# Side chains at the strand edge of methionine aminopeptidase

A phenylalanine marked this site on methionine aminopeptidase from Actinomycetes, its ring lying beside a run of valines and isoleucines. A 66-residue minibinder was varied against it, with each candidate compared with the parent, the best design up to that point. Every structure and outcome here was computed rather than measured, so effects on binding are at best informed guesses.

Target: MITDGDIVNIDVTAYIGGVHGDTNATFPAGDVADEHRLLVDRTREATMRAINTVKPGRALSVIGRVIESYANRFGYNVVRDFTGHGIGTTFHNGLVVLHYDQPAVETIMQPGMTFTIEPMINLGALDYEIWDDGWTVVTKDRKWTAQFEHTLLVTDTGVEILTCL

Starting binder: RPRRVVLLDPDGRVLVDGPMPIPDGPELTVTVRVPNRDVRDYRVELYRDEDDPLVADVIDATVRRR

Co-folded model of the target and the binder:
């Protein structure tokens, strides 16, 4: 039962002409405690900071470095098992967008690349378990997670947010 | 008109009403996750292009893996 003070993650996906369009945001339900409201606000900010790094010629790994560095300021942890991904006429163009710092990734952003940035950020530890239904994933410490997502296009000079129309 | 999402409980009470860049298309898939909550029987309304209080495709509110 969702009650006042919860946070709600909503993911909306469309499949149109062979292309996925995804958007994801986390919302407060009524009056949310400061700890949880800040998690939501800072997850949104981490996402926007990462988007603002996107331009042609820049290492893709900058995205994860910026997200993780920002989240770590507050003692948060960035979920590592779920990544952003490339978008195209096929759902899986092979591009993986990490939301944590991994300098070994050598991919350079180039005009025409399309991908998502979709960090999940935990207040607490990353350890998780699955409920008896076999698909509901919760943190072991029951501390909360927030997520935001945008789909981006690398332009000749910078970035366009495709999910901001 | 900004695009937005509304989440309602089974009694029709609004729990969330916020801006969201909802994609175009004839069919949308909606996943709802709330920390440590089961969200079955909740309703989602998506507003894209109308002042009409309901513009909806297929909507499911579920506790989502991941």
């Amino acid at each position: 039962m969702i009650t006042d003070g919860d946070i709600v993650n909503i993911d909306v996906t469309a499949y149109i002409g062979g292309v996925h369009g995804d958007t994801n945001a986390t919302f407060p339900a009524g009056d949310v405690a400061d700890e949880h409201r800040l998690l939501v606000d800072r997850t949104r900010e981490a996402t926007m900071r990462a988007i603002n790094t996107v331009k042609p010629g820049r290492a893709l790994s900058v995205i994860g470095r910026v997200i993780e560095s920002y989240a770590n300021r507050f003692g948060y942890n960035v979920v590592r098992d779920f990544t952003g991904h490339g978008i195209g006429t096929t759902f899986h163009n092979g591009l993986v967008v990490l939301h944590y710092d991994q300098p070994a990734v050598e991919t350079i952003m180039q005009p025409g690349m399309t991908f998502t940035i979709e960090p999940m950020i935990n207040l607490g530890a990353l350890d998780y378990e699955i409920w008896d239904d076999g698909w509901t994933v919760v943190t072991k410490d029951r501390k909360w997670t927030a997520q935001f997502e945008h789909t981006l296009l690398v332009t000749d000079t910078g970035v366009e947010i495709l999910t901001c129309l | 008109r900004p695009r937005r999402v509304v989440l309602l409980d089974p009694d029709g009470r609004v729990l969330v009403d916020g801006p969201m860049p909802i994609p175009d298309g004839p069919e949308l898939t909606v996943t709802v996750r709330v920390p440590n909550r089961d969200v079955r029987d909740y309703r989602v309304e998506l507003y894209r292009d109308e002042d009409d209080p309901l513009v909806a495709d297929v909507i499911d509110a579920t506790v989502r893996r991941r």

In the starting model, the binder's third strand paired through its backbone with the target's Asn9, Asp11 and Thr13. The binder's Val5, Val16 and Met20 rested against that phenylalanine, Phe27, and a binder loop reached toward the target's N-terminus.

## The paired strand and its flanking loops

With P23I+R33Q engineered into the binder, the target was predicted to find it a looser partner. The binder's Pro23 had rested on the target's Val12 and Ala14, while Arg33 hydrogen-bonded to the target's Asn9 and Gln147. The candidate had no reliable pose, but lost loop rigidity or glutamine's shorter reach could have contributed.

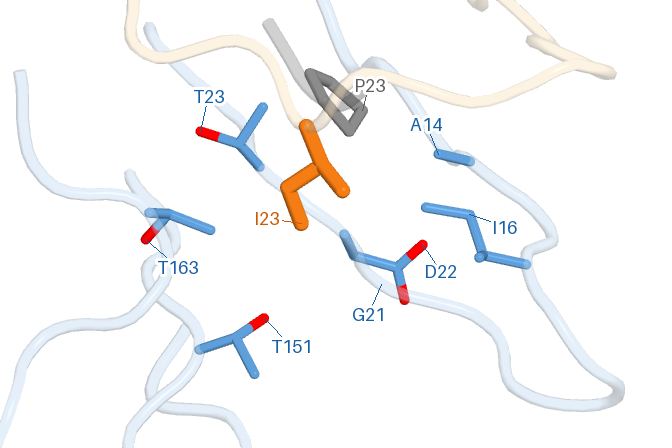
P23I near the target's Ala14 and Thr23, with the old side chain gray, the new one orange and target residues blue. Here and below, any dashes link polar atoms that lie close in one sampled model; a bond that most other predictions lack is treated as absent in the text.

Variant E27T+V39T, assessed against the target, showed a large loss in predicted affinity. The binder's Glu27 had only grazed target residues 13 to 15, whereas Val39 lay against the target's Ile2. A hydroxyl may have suited that greasy contact poorly, though the model could not place this candidate with confidence.

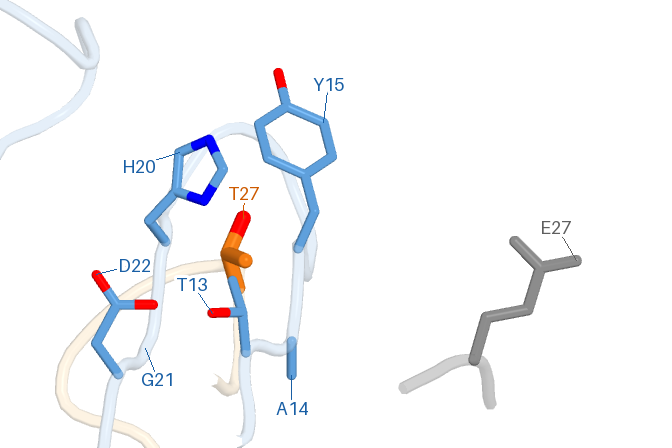
E27T overlaid on the parent's pose, beside the target's Thr13, Ala14 and Tyr15.

I22V+R37L was worth a look because it sharply impaired modelled binding. Binder Ile22 had been marginal, but Arg37 had formed a salt bridge with the target's Asp6 and a hydrogen bond to the backbone of its Met1. Leucine could supply neither, and no dependable pose emerged.

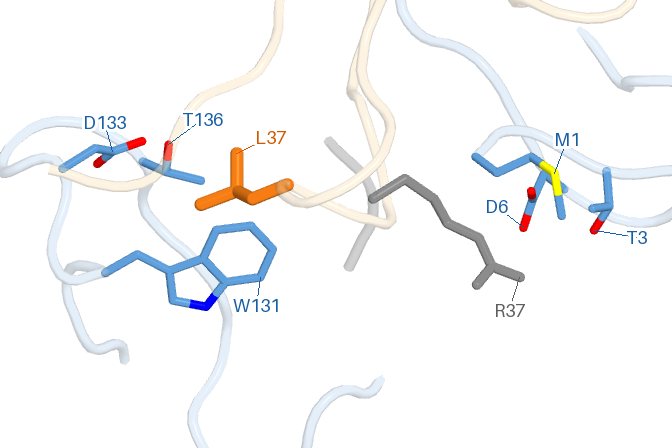
R37L overlaid on the parent's pose, near the target's Met1 and Asp6.

Against the parent, D24Y+N36M likely lost on binding by a wide margin. Binder Asp24 had skimmed the target's Ala14 and Ile16, and Asn36 had hydrogen-bonded to the backbone of the target's Arg142. Methionine lacks the amide for that bond, a possible cause, although the candidate's placement was uncertain.

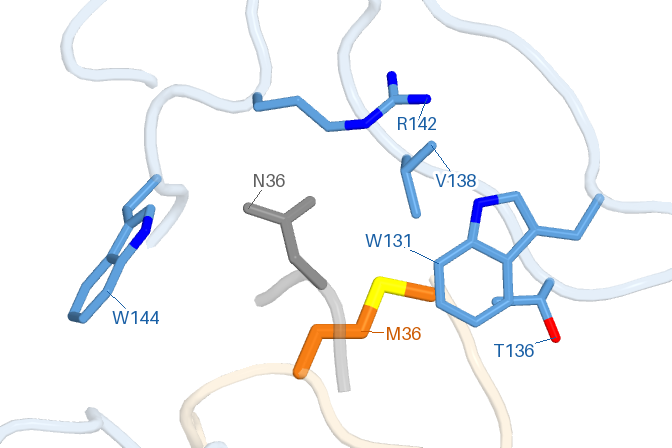
N36M overlaid on the parent's pose, near the target's Arg142 and Trp144.

The R37L+V39F variant was set against the parent, and its computed binding was far inferior. It again removed the charge facing the target's Asp6, and it put a bulky ring where valine had met the target's Ile2. Without a trustworthy pose, the two effects could not be separated.

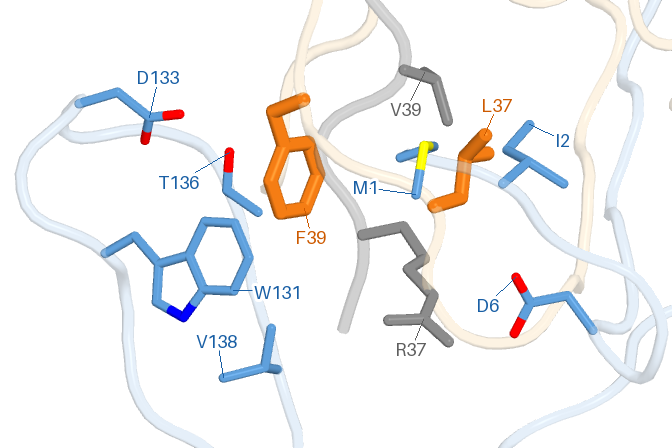
R37L+V39F overlaid on the parent's pose, near the target's Ile2 and Asp6.

## Around the target's Phe27 and Ile2

Adding R3K+P19K was predicted to make the binder a looser partner. Binder position 3 lost its faint touch on the target's Leu165, position 19 still only brushed Phe27, and binder Pro21 gained a backbone hydrogen bond to the target's Thr23. These contacts did not explain the decline.

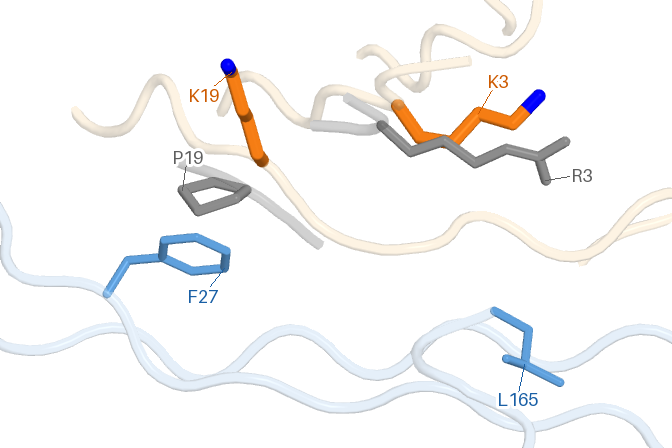
R3K+P19K with the target's Leu165 and Phe27.

For L28R+Y42F, the calculation gave a steep drop in affinity. Binder Leu28 had covered the target's Val12 and Ala14, a nonpolar patch presumably ill suited to arginine. Phenylalanine also lacked the hydroxyl with which Tyr42 had bonded to the backbone of the target's Ile2. The pose was unresolved.

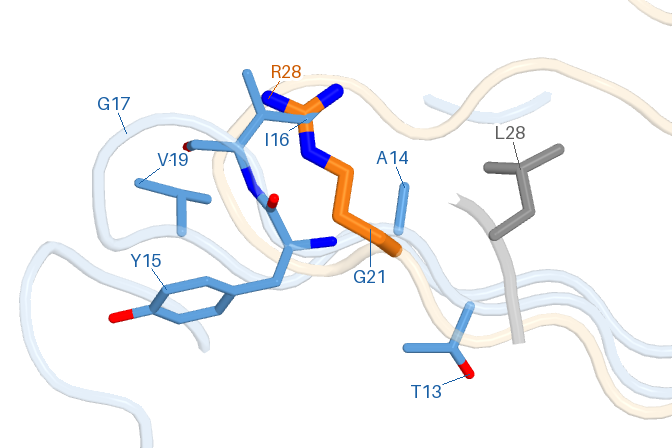
L28R overlaid on the parent's pose, near the target's Ala14 and Ile16.

V16I+V34S deserved a look because it improved predicted binding. Binder Ile16 kept valine's contacts with the target's Val8 and Phe27. Ser34 gave up packing on the target's Asp6 and Val8, stayed against Ile2 and gained a hydrogen bond to the backbone of Ile7. A small hydroxyl satisfying an exposed backbone group may have helped, though neither mutation was tried alone. This candidate became the parent.

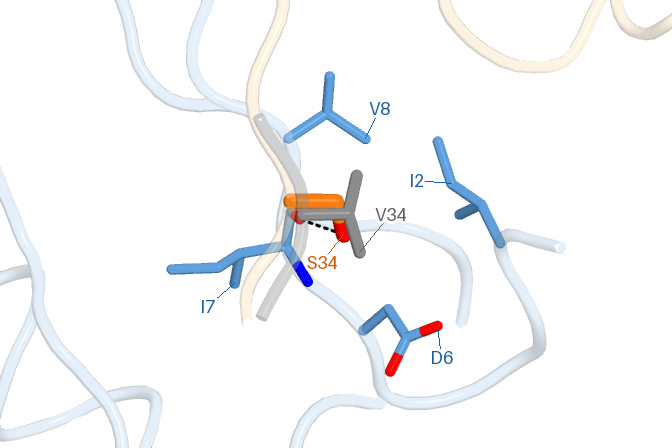
V34S among the target's Ile2, Asp6, Ile7 and Val8.

G18A+Y42P likely tied with the new parent on binding. Binder Ala18 settled onto the target's Phe27, which glycine had hardly reached, while Pro42 lost tyrosine's hold on Ile2. Elsewhere, binder Leu7 met the target's Ile2 and Leu15 paired with its Gly30, but Arg37 let go of Met1's backbone. Gains and losses may have cancelled, and the parent was kept.

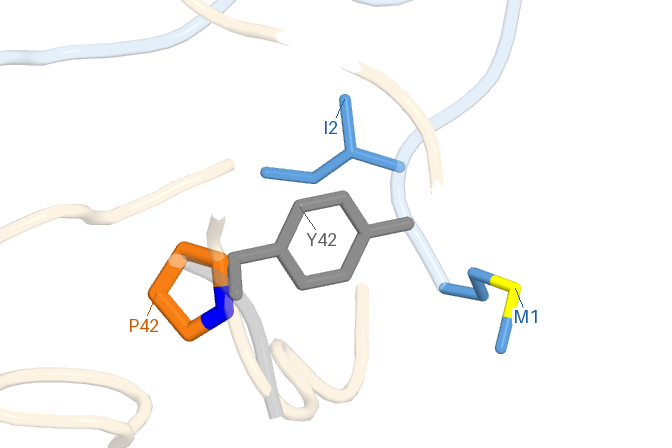
Y42P beside the target's Met1 and Ile2.

## The target's N-terminus and Asp6

Set beside the parent, R37Y+L46V was far inferior in modelled binding. Tyrosine could not replace the salt bridge from binder Arg37 to the target's Asp6, and valine offered less reach than Leu46 toward the target's Val12. Either could have mattered, as no firm pose was found.

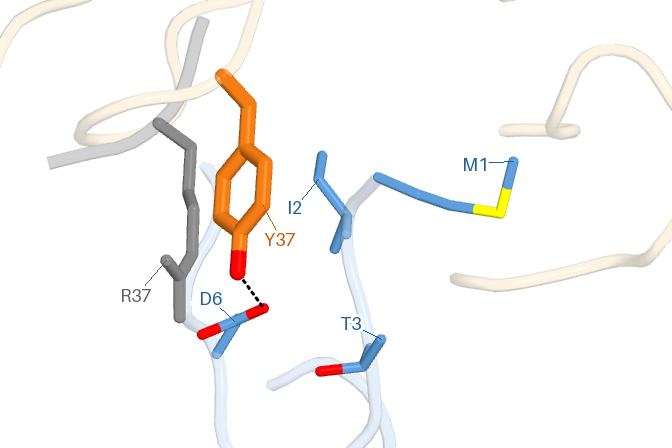
R37Y near the target's Met1, Ile2 and Asp6.

Once R37V+V63R was built in, the target was expected to find the binder a much looser partner. The charge facing the target's Asp6 was gone again, and a long, charged side chain replaced binder Val63, which had leaned on the target's Val137. The model gave no convincing arrangement.

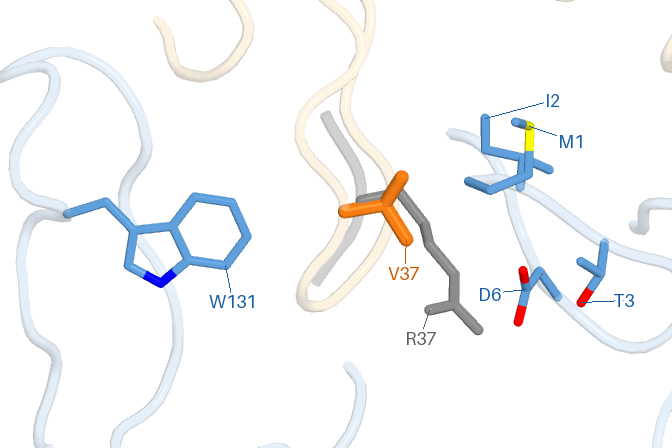
R37V near the target's Met1 and Asp6.

Variant E27I+Y42L brought a large loss in computed affinity. Binder position 27 still only grazed its neighbours, Leu42 kept packing on the target's Ile2 without tyrosine's hydrogen bond, and binder Pro23 slipped off the target's Thr23. That bond had also been absent in the Pro42 tie, so the contacts left the size of this loss unexplained.

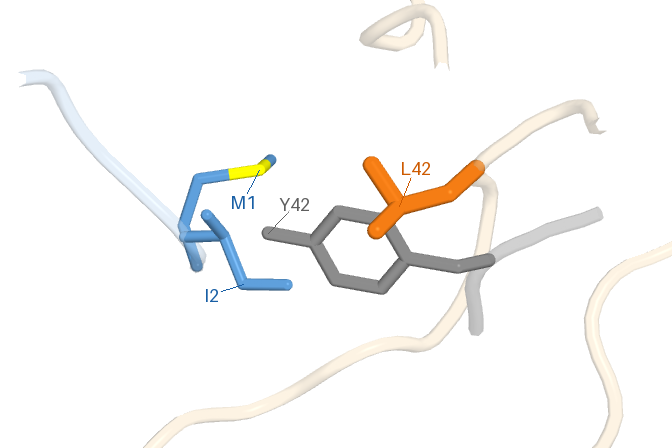
Y42L beside the target's Met1 and Ile2.

L15V+V32Q merited attention because it greatly weakened predicted binding. Binder Leu15 had reached the target's Ile2, and Val32 had lain lightly along its Val8, Asn9 and Ile10. Shortening one and making the other polar may have thinned the hydrophobic surface, but the pose was too uncertain to tell.

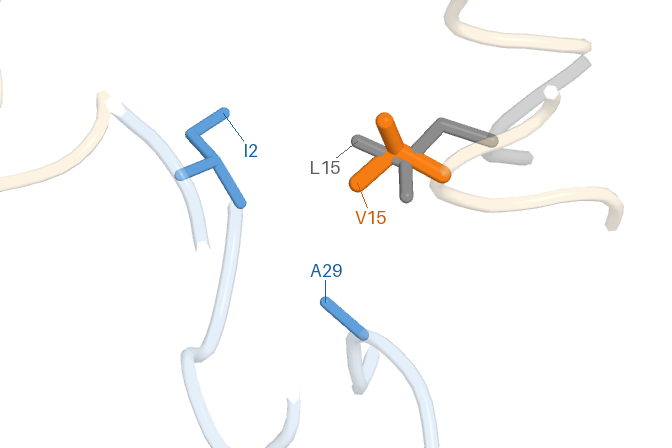
L15V near the target's Ile2 and Ala29.

Against the parent, Y42M+I59P likely won on binding. Binder Met42 packed on the target's Ile2 without the old hydrogen bond, and position 59 had no consistent target contact before or after. Binder Arg37 also lost its hold on the target's Met1 and Ile2. The contacts did not account for the gain, though methionine's flexibility or a stiffer loop might have. Both mutations were carried forward.

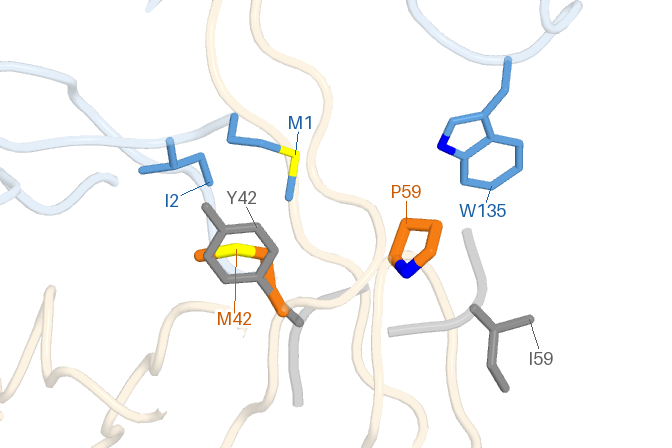
Y42M+I59P with the target's Met1, Ile2 and Trp135.

## The hydrophobic face and the adjoining loops

The V5E+D24Y variant, compared with this parent, had far inferior predicted binding. Binder Val5 had sat on the target's Ile10 and Phe27, where burying a carboxylate would probably be costly. However, no reliable pose was obtained, and D24Y had already appeared in another large loss.

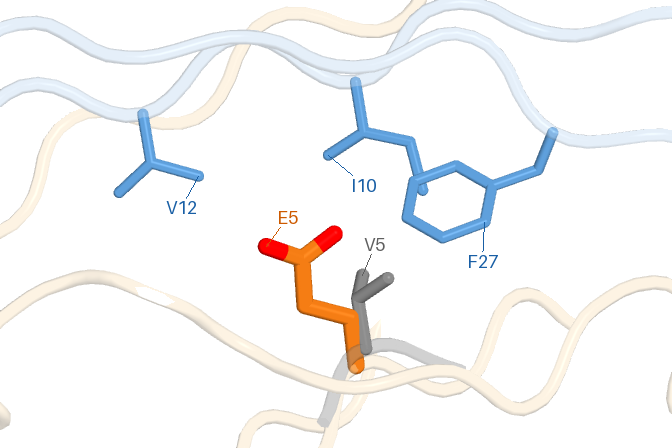
V5E beside the target's Ile10, Val12 and Phe27.

Introducing L15F+L28N was predicted to give the target a much looser partner. Binder Phe15 kept the target's Ile2 and added Thr3, but Asn28 held only Val12 and no longer Ala14. Binder Pro10 also left the target's Met1. Together with the Arg28 result, this suggested that position 28 needed a nonpolar side chain.

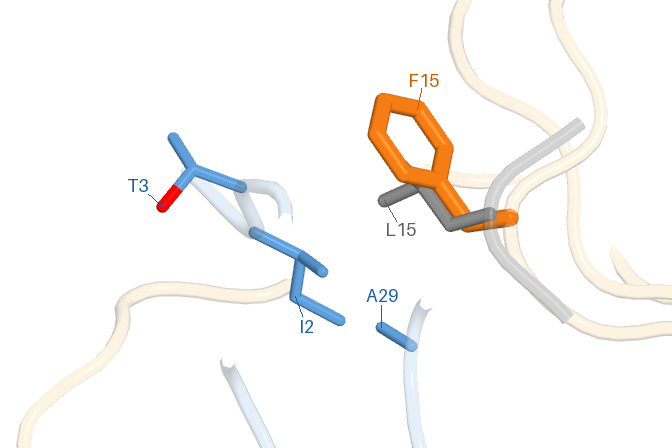
L15F near the target's Ile2, Thr3 and Ala29.

L15V+R37Q registered a heavy loss in modelled affinity. Binder Val15 scarcely reached the target's Ile2. Gln37 touched the target's Met1 and hydrogen-bonded to Asp6, but the salt bridge was gone, as was the bond from binder Asn36 to the target's Arg142. A neutral hydrogen bond may have been a poor substitute for the charge pair, although the shortened position 15 could also have been responsible.

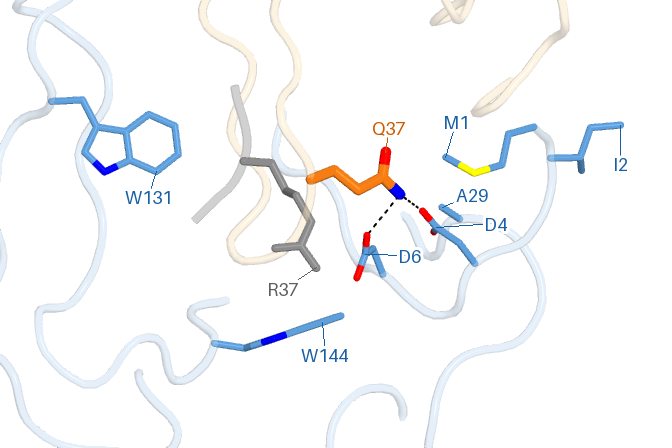
R37Q near the target's Met1 and Asp6.

T31S+V39P was worth a look because it greatly improved predicted binding. Binder Ser31 preserved the backbone pairing with the target's Asp11, while position 39 moved from the target's Ile2 to Trp135. Binder Val32 gained packing on the target's Ile10, and Pro35 traded Ile7 for Thr145. Proline stacks well on aromatic rings and may have reshaped the loop, which threonine and phenylalanine presumably could not, but its effect was not isolated. The candidate replaced the parent.

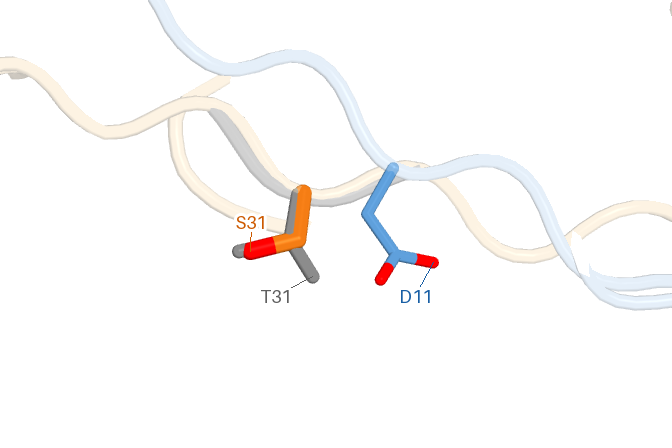
T31S opposite the target's Asp11.

## The whole interface

The best design carried V16I+T31S+V34S+V39P+Y42M+I59P. It was predicted to bind far better than the starting binder, with a confidently modelled interface.

Final binder: RPRRVVLLDPDGRVLIDGPMPIPDGPELTVSVRSPNRDPRDMRVELYRDEDDPLVADVPDATVRRR

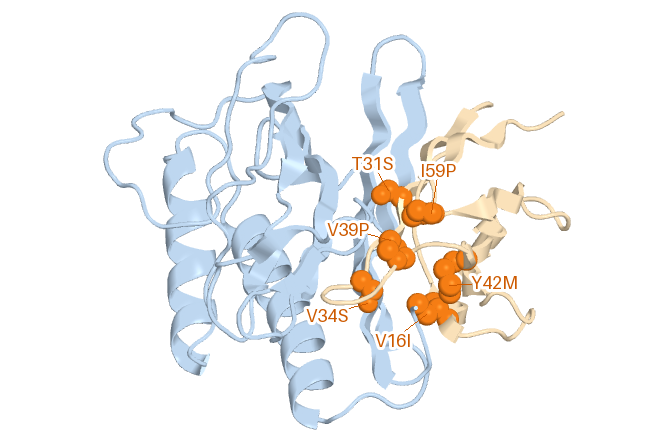
The final complex, with the target pale blue, the binder pale orange and the mutated side chains as orange spheres.

The predictions favored a binder strand paired through positions 29, 31 and 33 with the target's Thr13, Asp11 and Asn9, backed by nonpolar side chains. Binder Val5, Ile16 and Met20 covered the target's Phe27, Pro23 and Leu28 covered its Val12 and Ala14, and Leu15 and Met42 met its Ile2.

In the binder loop, the models favored a small hydroxyl at 34 for the backbone of the target's Ile7, an amide at 36 for the backbone around its Arg142, and a positive charge at 37 for its Asp6. The target's Trp135 was surrounded by binder Arg33, Pro39, Arg40, Pro59 and Asp60, with Arg40 also forming a salt bridge to the target's Asp133.

The predictions argued against replacing binder Arg37 with a neutral residue, resizing Leu15, or putting polar or charged groups at positions 5 and 28. Since all mutations came in pairs, these preferences remained inferences, best supported at position 37, where every replacement accompanied a large predicted loss.